The target is a TfoX-like protein from Glaciihabitans, or possibly one domain of it. Its site spreads across strands and loops to the end of a helix, mixing hydrophobic patches with charged side chains.

The target's sequence was: MTNHEEPSVYYSSLEGRYLAHEGVELVRSLDGPALAFEGSIFAFRRDESLVVKLGADTAASAVTTGHGSAFRSSETHAPPSWILIPFSTADPHRFAHYLERAYEHARSRVL

The starting design, an 84-residue helical minibinder, was: SGESIDELIAEILELAKEFDDDDRMLFIWPYVNGVVKKAEGEGYPPFAEMSEEELARFLEELIEILRRLRRKQRRARRRRRRAQ

Co-folded model of the target and the binder:
């Protein structure tokens, strides 16, 4: 499996690896399928970007380093923990990095 | 019936108490606000184009999703408690 040409294919590969973890499943949302750990949604794909729920420090760091931006869910709502991460050809491991941080955060909220 | 738009919104507001602020801002408030703004004559896509029946079905689907997530969270908390 390669991750060099198709962000959606790369995301699907990563998604499959998380679905193998106990307690992880795809849940239906009005925005499409999303990864959840024990009912806590932590990631989904939006176009060619990853949207993840991160701990406060990680979310702030993702924005200040330029890796991502706050995901605007409405005109008046920009939840600070939900970060949109564009696919990066220069750093193809970025999706995997932030997906792991989101999974760890989801586990900490449940456990 | 007991499934008016207002009643569906009331159920969603009750369910929303089980989710944190950021999740509500992502998965709940954009839909509630879209329906409310349509009723106020300020609707935006896709809500501006929905019939009252379509809005009701949309809200019913959201309720079903939120109830399912709540059930999973509650079961996980019970399982964790038993393991201790």
């Amino acid at each position: 499996m390669t991750n060099h040409e198709e962000p959606s294919v790369y995301y699907s590969s990563l998604e499959g690896r998380y679905l193998a973890h106990e307690g992880v499943e795809l849940v239906r949302s009005l925005d499409g399928p999303a990864l959840a750990f024990e009912g806590s949604i932590f990631a989904f794909r939006r176009d060619e970007s990853l949207v993840v729920k991160l701990g406060a420090d990680t979310a702030a760091s993702a924005v200040t380093t330029g890796h991502g931006s706050a995901f605007r869910s409405s005109e008046t709502h920009a939840p600070p923990s939900w970060i949109l991460i564009p696919f990066s050809t220069a750093d193809p491991h970025r999706f995997a990095h932030y997906l792991e941080r989101a999974y760890e955060h989801a586990r900490s909220r449940v456990l | 019936s007991g499934e008016s738009i207002d009643e569906l919104i009331a159920e969603i507001l009750e369910l929303a108490k089980e989710f944190d602020d950021d999740d509500r801002m992502l998965f709940i408030w954009p839909y509630v606000n879209g329906v409310v703004k349509k009723a106020e004559g300020e609707g935006y896509p896709p809500f501006a184009e929905m019939s009252e029946e379509e809005l009701a079905r949309f809200l019913e689907e959201l309720i079903e999703i939120l109830r399912r997530l709540r059930r999973k969270q509650r079961r996980a908390r019970r399982r964790r408690r038993r393991a201790q």

The binder's second helix lay against the target's F44, F71, W82 and the loop around H77, while its third ran past the target's L30, R28, G39 and E38. All structures and binding effects here were computed, not measured, and reflect how a structure prediction model judged the interface.

The first candidate combined K37→I and L69→A. The binder's K37, in the second helix, had no steady target contact, while its L69, in the third, rested on the target's G39 and I41. With both introduced, binding was predicted to weaken sharply. The model could not place the binder with confidence, leaving no contacts to interpret and no way to divide the blame.

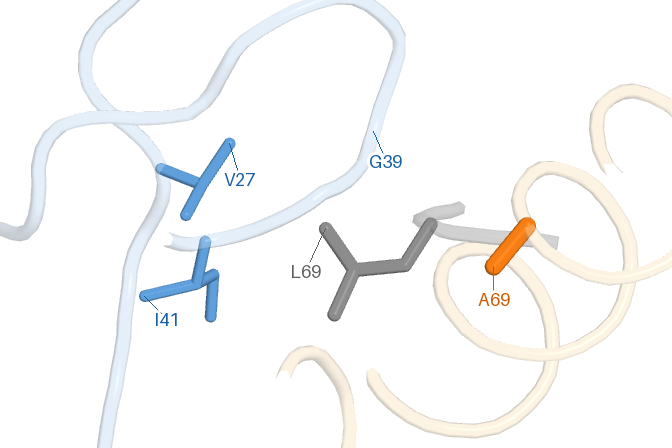
L69→A near the target's V27, G39 and I41, with the old side chain gray, the new one orange and target residues blue. The close-ups each come from a single predicted structure, whose polar contacts are dashed; some don't hold up in repeat predictions, and the text doesn't count them.

The next candidate paired the same L69→A with N33→E, at a second-helix position that had no lasting hold on the target. This variant was predicted to associate about as readily as the running best, still the starting design. A69 only grazed the target's G39, but E33 hydrogen-bonded to the target's T76 and H77. A gain may have offset a loss, or the earlier collapse may have owed more to K37→I.

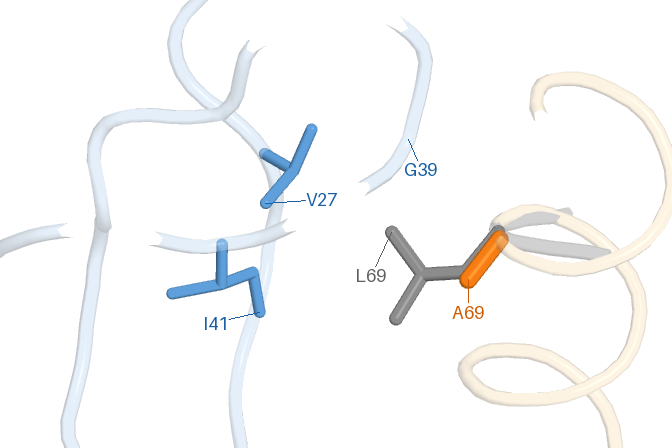
L69→A beside the target's V27, G39 and I41.

Then came R68→Y, replacing a third-helix arginine that formed a salt bridge with the target's E25. For this binder, the substitution was predicted to help binding, and it was carried forward. The tyrosine hydrogen-bonded to the target's E25 and also packed against it. The ring may have suited this strand surface, or it may have helped to remove a positive charge near the target's R28.

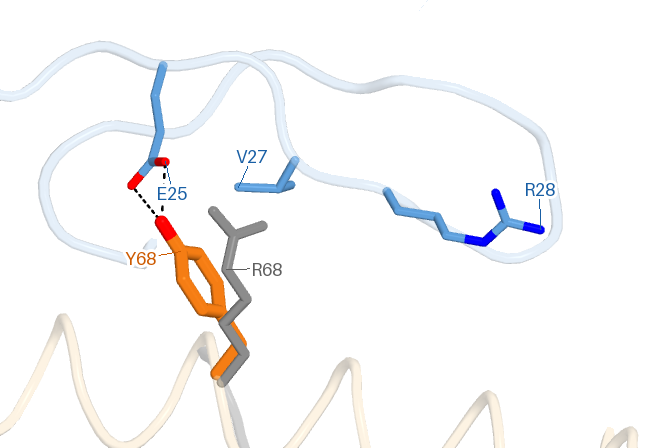
R68→Y with the target's E25, V27 and R28.

D22→R and P30→L both altered the second helix. The binder's D22 lay against the target's P79, P80 and S81, hydrogen-bonding to the serine's side chain and backbone, and its P30 touched the target's S73 and S74. Given both, the binder was expected to bind far worse, and no reliable pose emerged. A long, positive arginine probably could not reproduce aspartate's short-range hydrogen bonds, and leucine may have crowded the loop, but neither was tested alone.

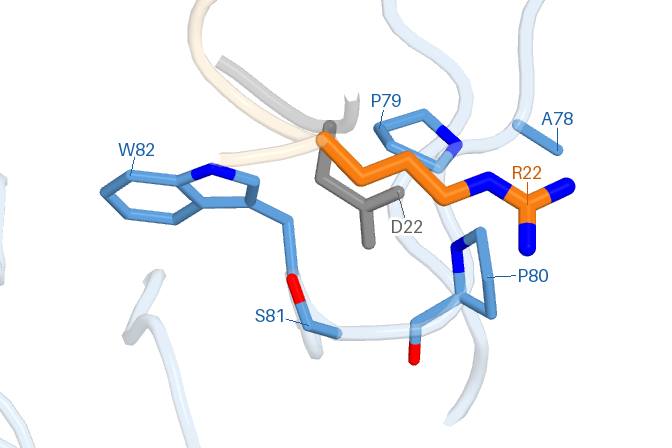
D22→R, laid onto the earlier design's pose, with the target's A78, P79, P80, S81 and W82.

N33→E returned alongside L13→K in the first helix. Neither original residue made steady contact with the target. When assessed, this candidate was predicted to outperform the running best, and both substitutions were kept. K13 stayed out of the interface, while E33 again hydrogen-bonded to the target's T76 and H77, and the binder's P30 also reached that histidine. The binder's F27 lost contact with the target's F44 and W82. Glutamate's longer reach toward the polar loop offered the likeliest explanation, although an indirect contribution from K13 remained possible.

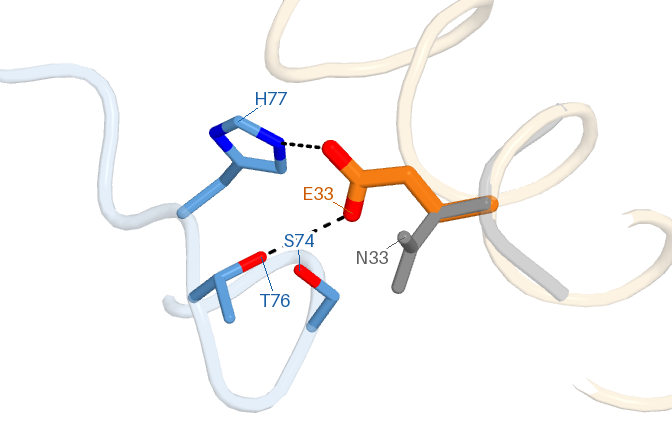
N33→E with the target's S74, T76 and H77.

Another candidate joined M25→K with F58→M. In the second helix, M25 lay against the target's H77 and P79 and made a backbone hydrogen bond to its S73; in the third, F58 touched the target's L30. The model expected binding to rise, and this pair joined the running best. Both new residues kept their predecessors' contacts, so the contacts did not explain the gain.

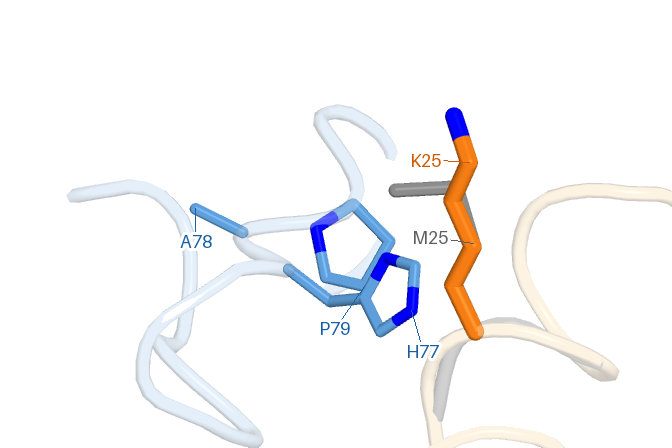
M25→K beside the target's H77, A78 and P79.

L26→A shortened a second-helix leucine nestled among the target's F44, F71 and W82. With alanine introduced, predicted binding stayed about the same. A26 reached only the target's W82, while elsewhere the binder's D23 and Y68 gained packing against the target's K53 and V27, respectively. Those adjustments may have compensated, or filling this aromatic patch mattered less than its appearance suggested.

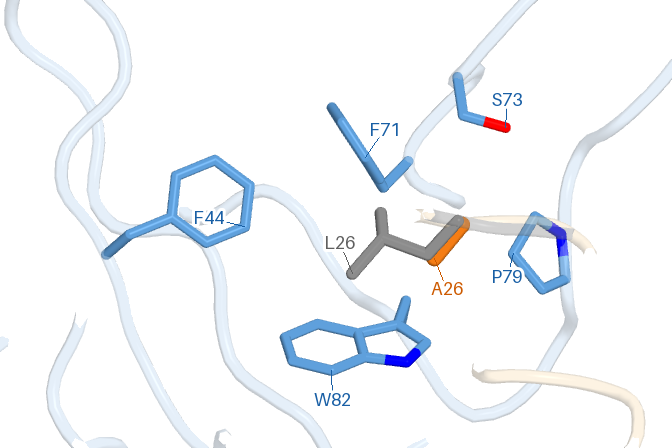
L26→A among the target's F44, F71, S73, P79 and W82.

Near the end of the third helix, R80→K replaced an arginine that formed a salt bridge with the target's E38, hydrogen-bonded to its V110 backbone and touched its V110 and L111. The variant was modelled as associating about as readily as the running best. Lysine lost the salt bridge but packed against the target's L111 and bonded to its backbone, and the binder's F27 regained the target's F44 and W82. That salt bridge appeared dispensable.

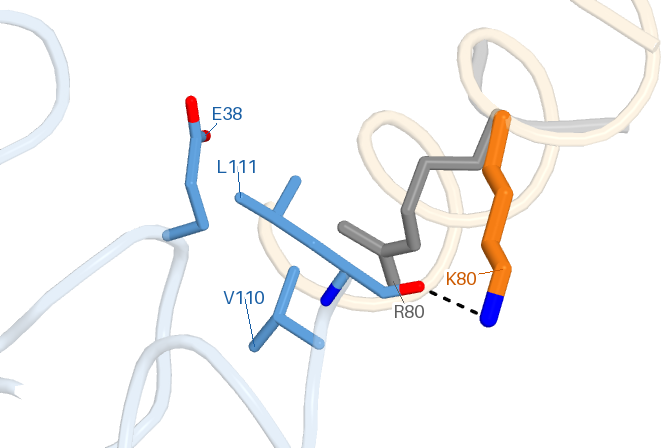
R80→K with the target's E38, V110 and L111.

Y44→E and E61→F came together. The binder's Y44 sat in a loop without steady target contact, while its third-helix E61 formed a salt bridge with the target's R28 and touched its L30. The pair was predicted to be binding-neutral. E44 just brushed the target's E75, and F61 lay against the target's R28 and L30, while the binder's I65 lost touch with that leucine. Packing along the arginine may have substituted for charge pairing.

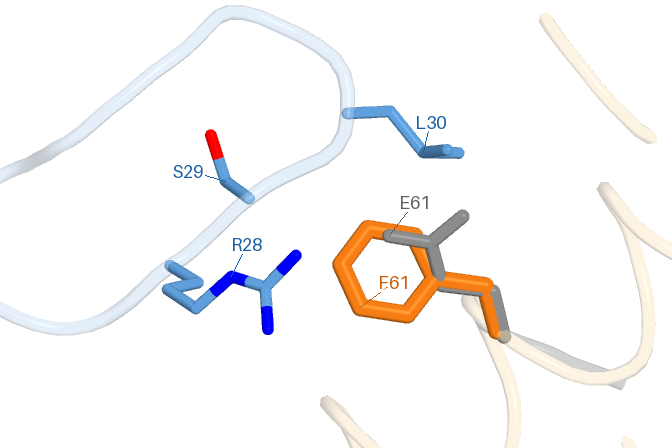
F61, introduced by E61→F, beside the target's R28, S29 and L30.

K25→R revisited the lysine that rested on the target's H77 and P79 and bonded through its backbone to the target's S73. Given arginine, the binder was expected to bind much as before. It kept those contacts and added a hydrogen bond to the target's H77, perhaps worth little where water could compete for it.

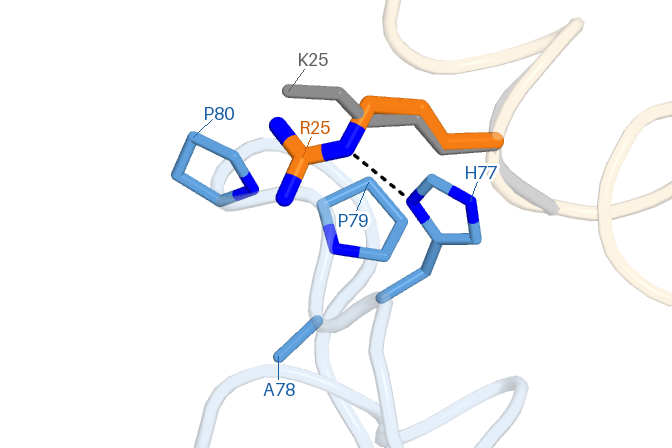
K25→R with the target's H77, A78, P79 and P80.

R80→G removed the side chain that engaged the target's E38, V110 and L111. On assessment, the candidate was predicted to perform like the running best. Glycine made no steady target contact, which suggested that this end of the helix contributed little.

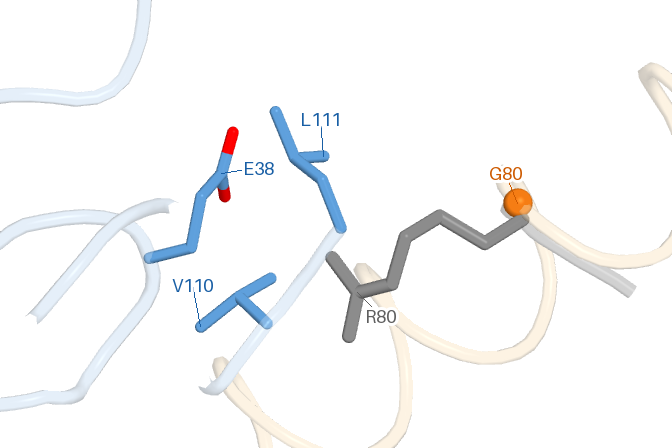
R80→G near the target's E38, V110 and L111.

L26→A then appeared with A39→M. The leucine had contacted the target's F44, F71 and W82, whereas A39, farther along the second helix, had no stable partner on the target. The model expected binding to hold. Again A26 touched only the target's W82, and M39 remained out of contact. With no new contacts elsewhere this time, tolerance for a small residue at binder position 26 looked more likely than compensation.

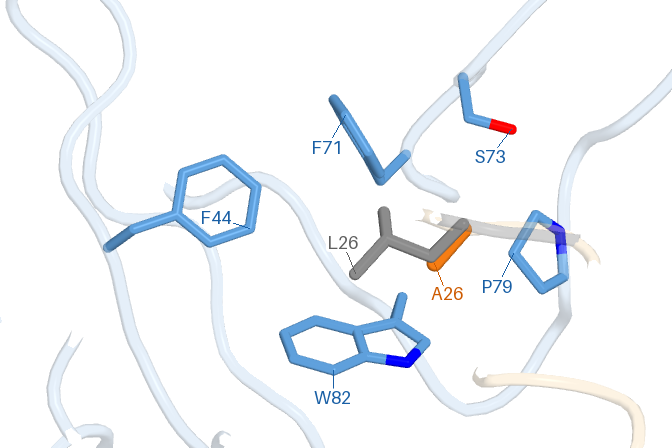
L26→A with the target's F44, F71, S73, P79 and W82.

E61→M and R80→A replaced the binder's salt-bridge partners for the target's R28 and E38, respectively. With both introduced, computed binding stayed about level. M61 packed against the target's R28 and L30, A80 scarcely reached its V110, and the binder's Q73 gained a backbone-to-backbone hydrogen bond with the target's E38. Neither salt bridge seemed essential.

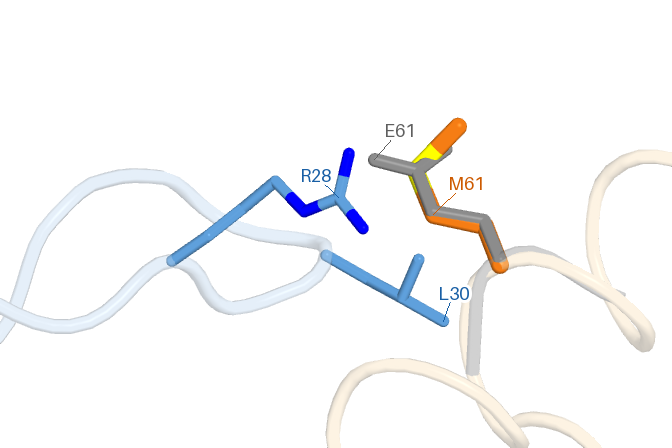
E61→M beside the target's R28 and L30.

The next pair was Y31→N and K72→R. The second-helix tyrosine touched the target's L30 and hydrogen-bonded to its D31, while the third-helix lysine formed a salt bridge with the target's E25. This variant was predicted to associate about as readily as the running best. N31 kept the leucine contact but lost the hydrogen bond, R72 preserved the salt bridge, and the binder's Y68 reached the target's V27. Conserving the charge probably made the arginine easy to accommodate.

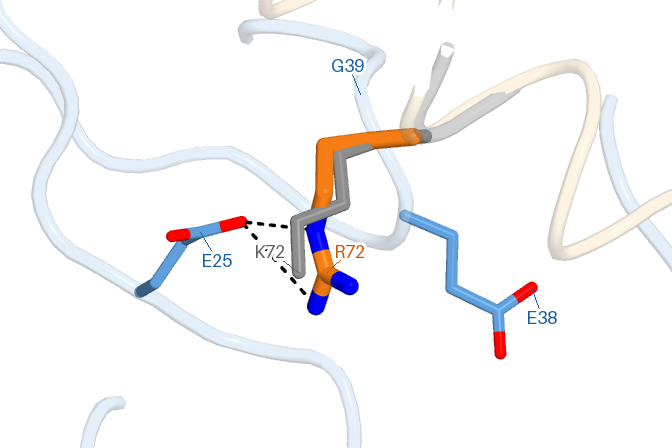
K72→R with the target's E25, E38 and G39.

K25→D reversed the charge of the binder residue lying against the target's H77 and P79. The substitution was predicted to be neutral for binding. Aspartate kept that packing and the backbone bond to the target's S73, and added a hydrogen bond to its H77. Since lysine, arginine and aspartate fared alike, positive charge was unlikely to explain the earlier gain from M25→K with F58→M.

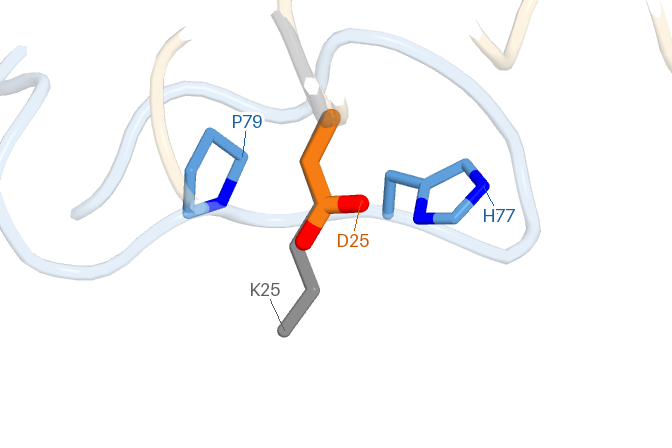
K25→D with the target's H77 and P79.

Y68→D was combined with R80→K. The tyrosine had packed against and hydrogen-bonded to the target's E25, and the arginine had engaged the target's E38, V110 and L111. Given both, the binder was expected to bind about the same. D68 had no steady target contact, K80 again held the target's L111, and the binder's K72 gained packing against the target's E25. The benefit of R68→Y may therefore have come more from losing arginine than from gaining a ring, although the surrounding design had changed since.

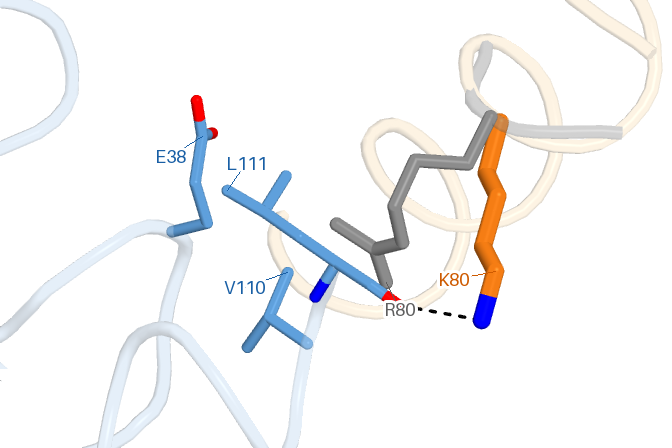
R80→K near the target's E38, V110 and L111.

The best design overall carried L13→K, M25→K, N33→E, F58→M and R68→Y. It had a confidently modelled interface and was predicted to bind far better than the start.

Its sequence was: SGESIDELIAEIKELAKEFDDDDRKLFIWPYVEGVVKKAEGEGYPPFAEMSEEELARMLEELIEILRYLRRKQRRARRRRRRAQ

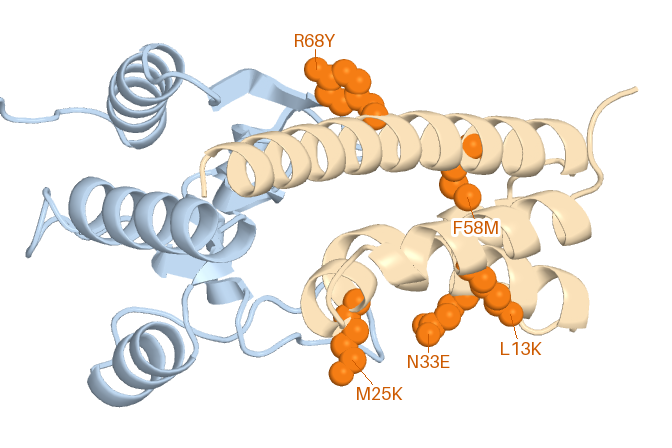
The final complex, with the target pale blue, the binder pale orange and side chains that differ from the start shown as orange spheres.

The predictions favored a binder whose second helix gripped the target's S73 to W82 stretch, with aspartate at binder position 22, proline at 30 and, on evidence from paired substitutions, glutamate at 33. The binder's D20 and D23 met the target's K53 and R109, though those charge pairs were never varied. Hydrophobic binder residues at 27, 58, 65 and 69 covered the target's I41, L30 and neighboring surface. At binder position 68, tyrosine was preferred to arginine and aspartate was tolerated, while a positive residue at 72 paired with the target's E25.

Binder positions 25 and 80 accepted very different side chains, 26 accepted alanine, and 61 accepted hydrophobic replacements, so extra contacts alone did not promise stronger predicted binding. The combinations to avoid were D22→R with P30→L, and K37→I with L69→A, each of which left the model without a trustworthy complex.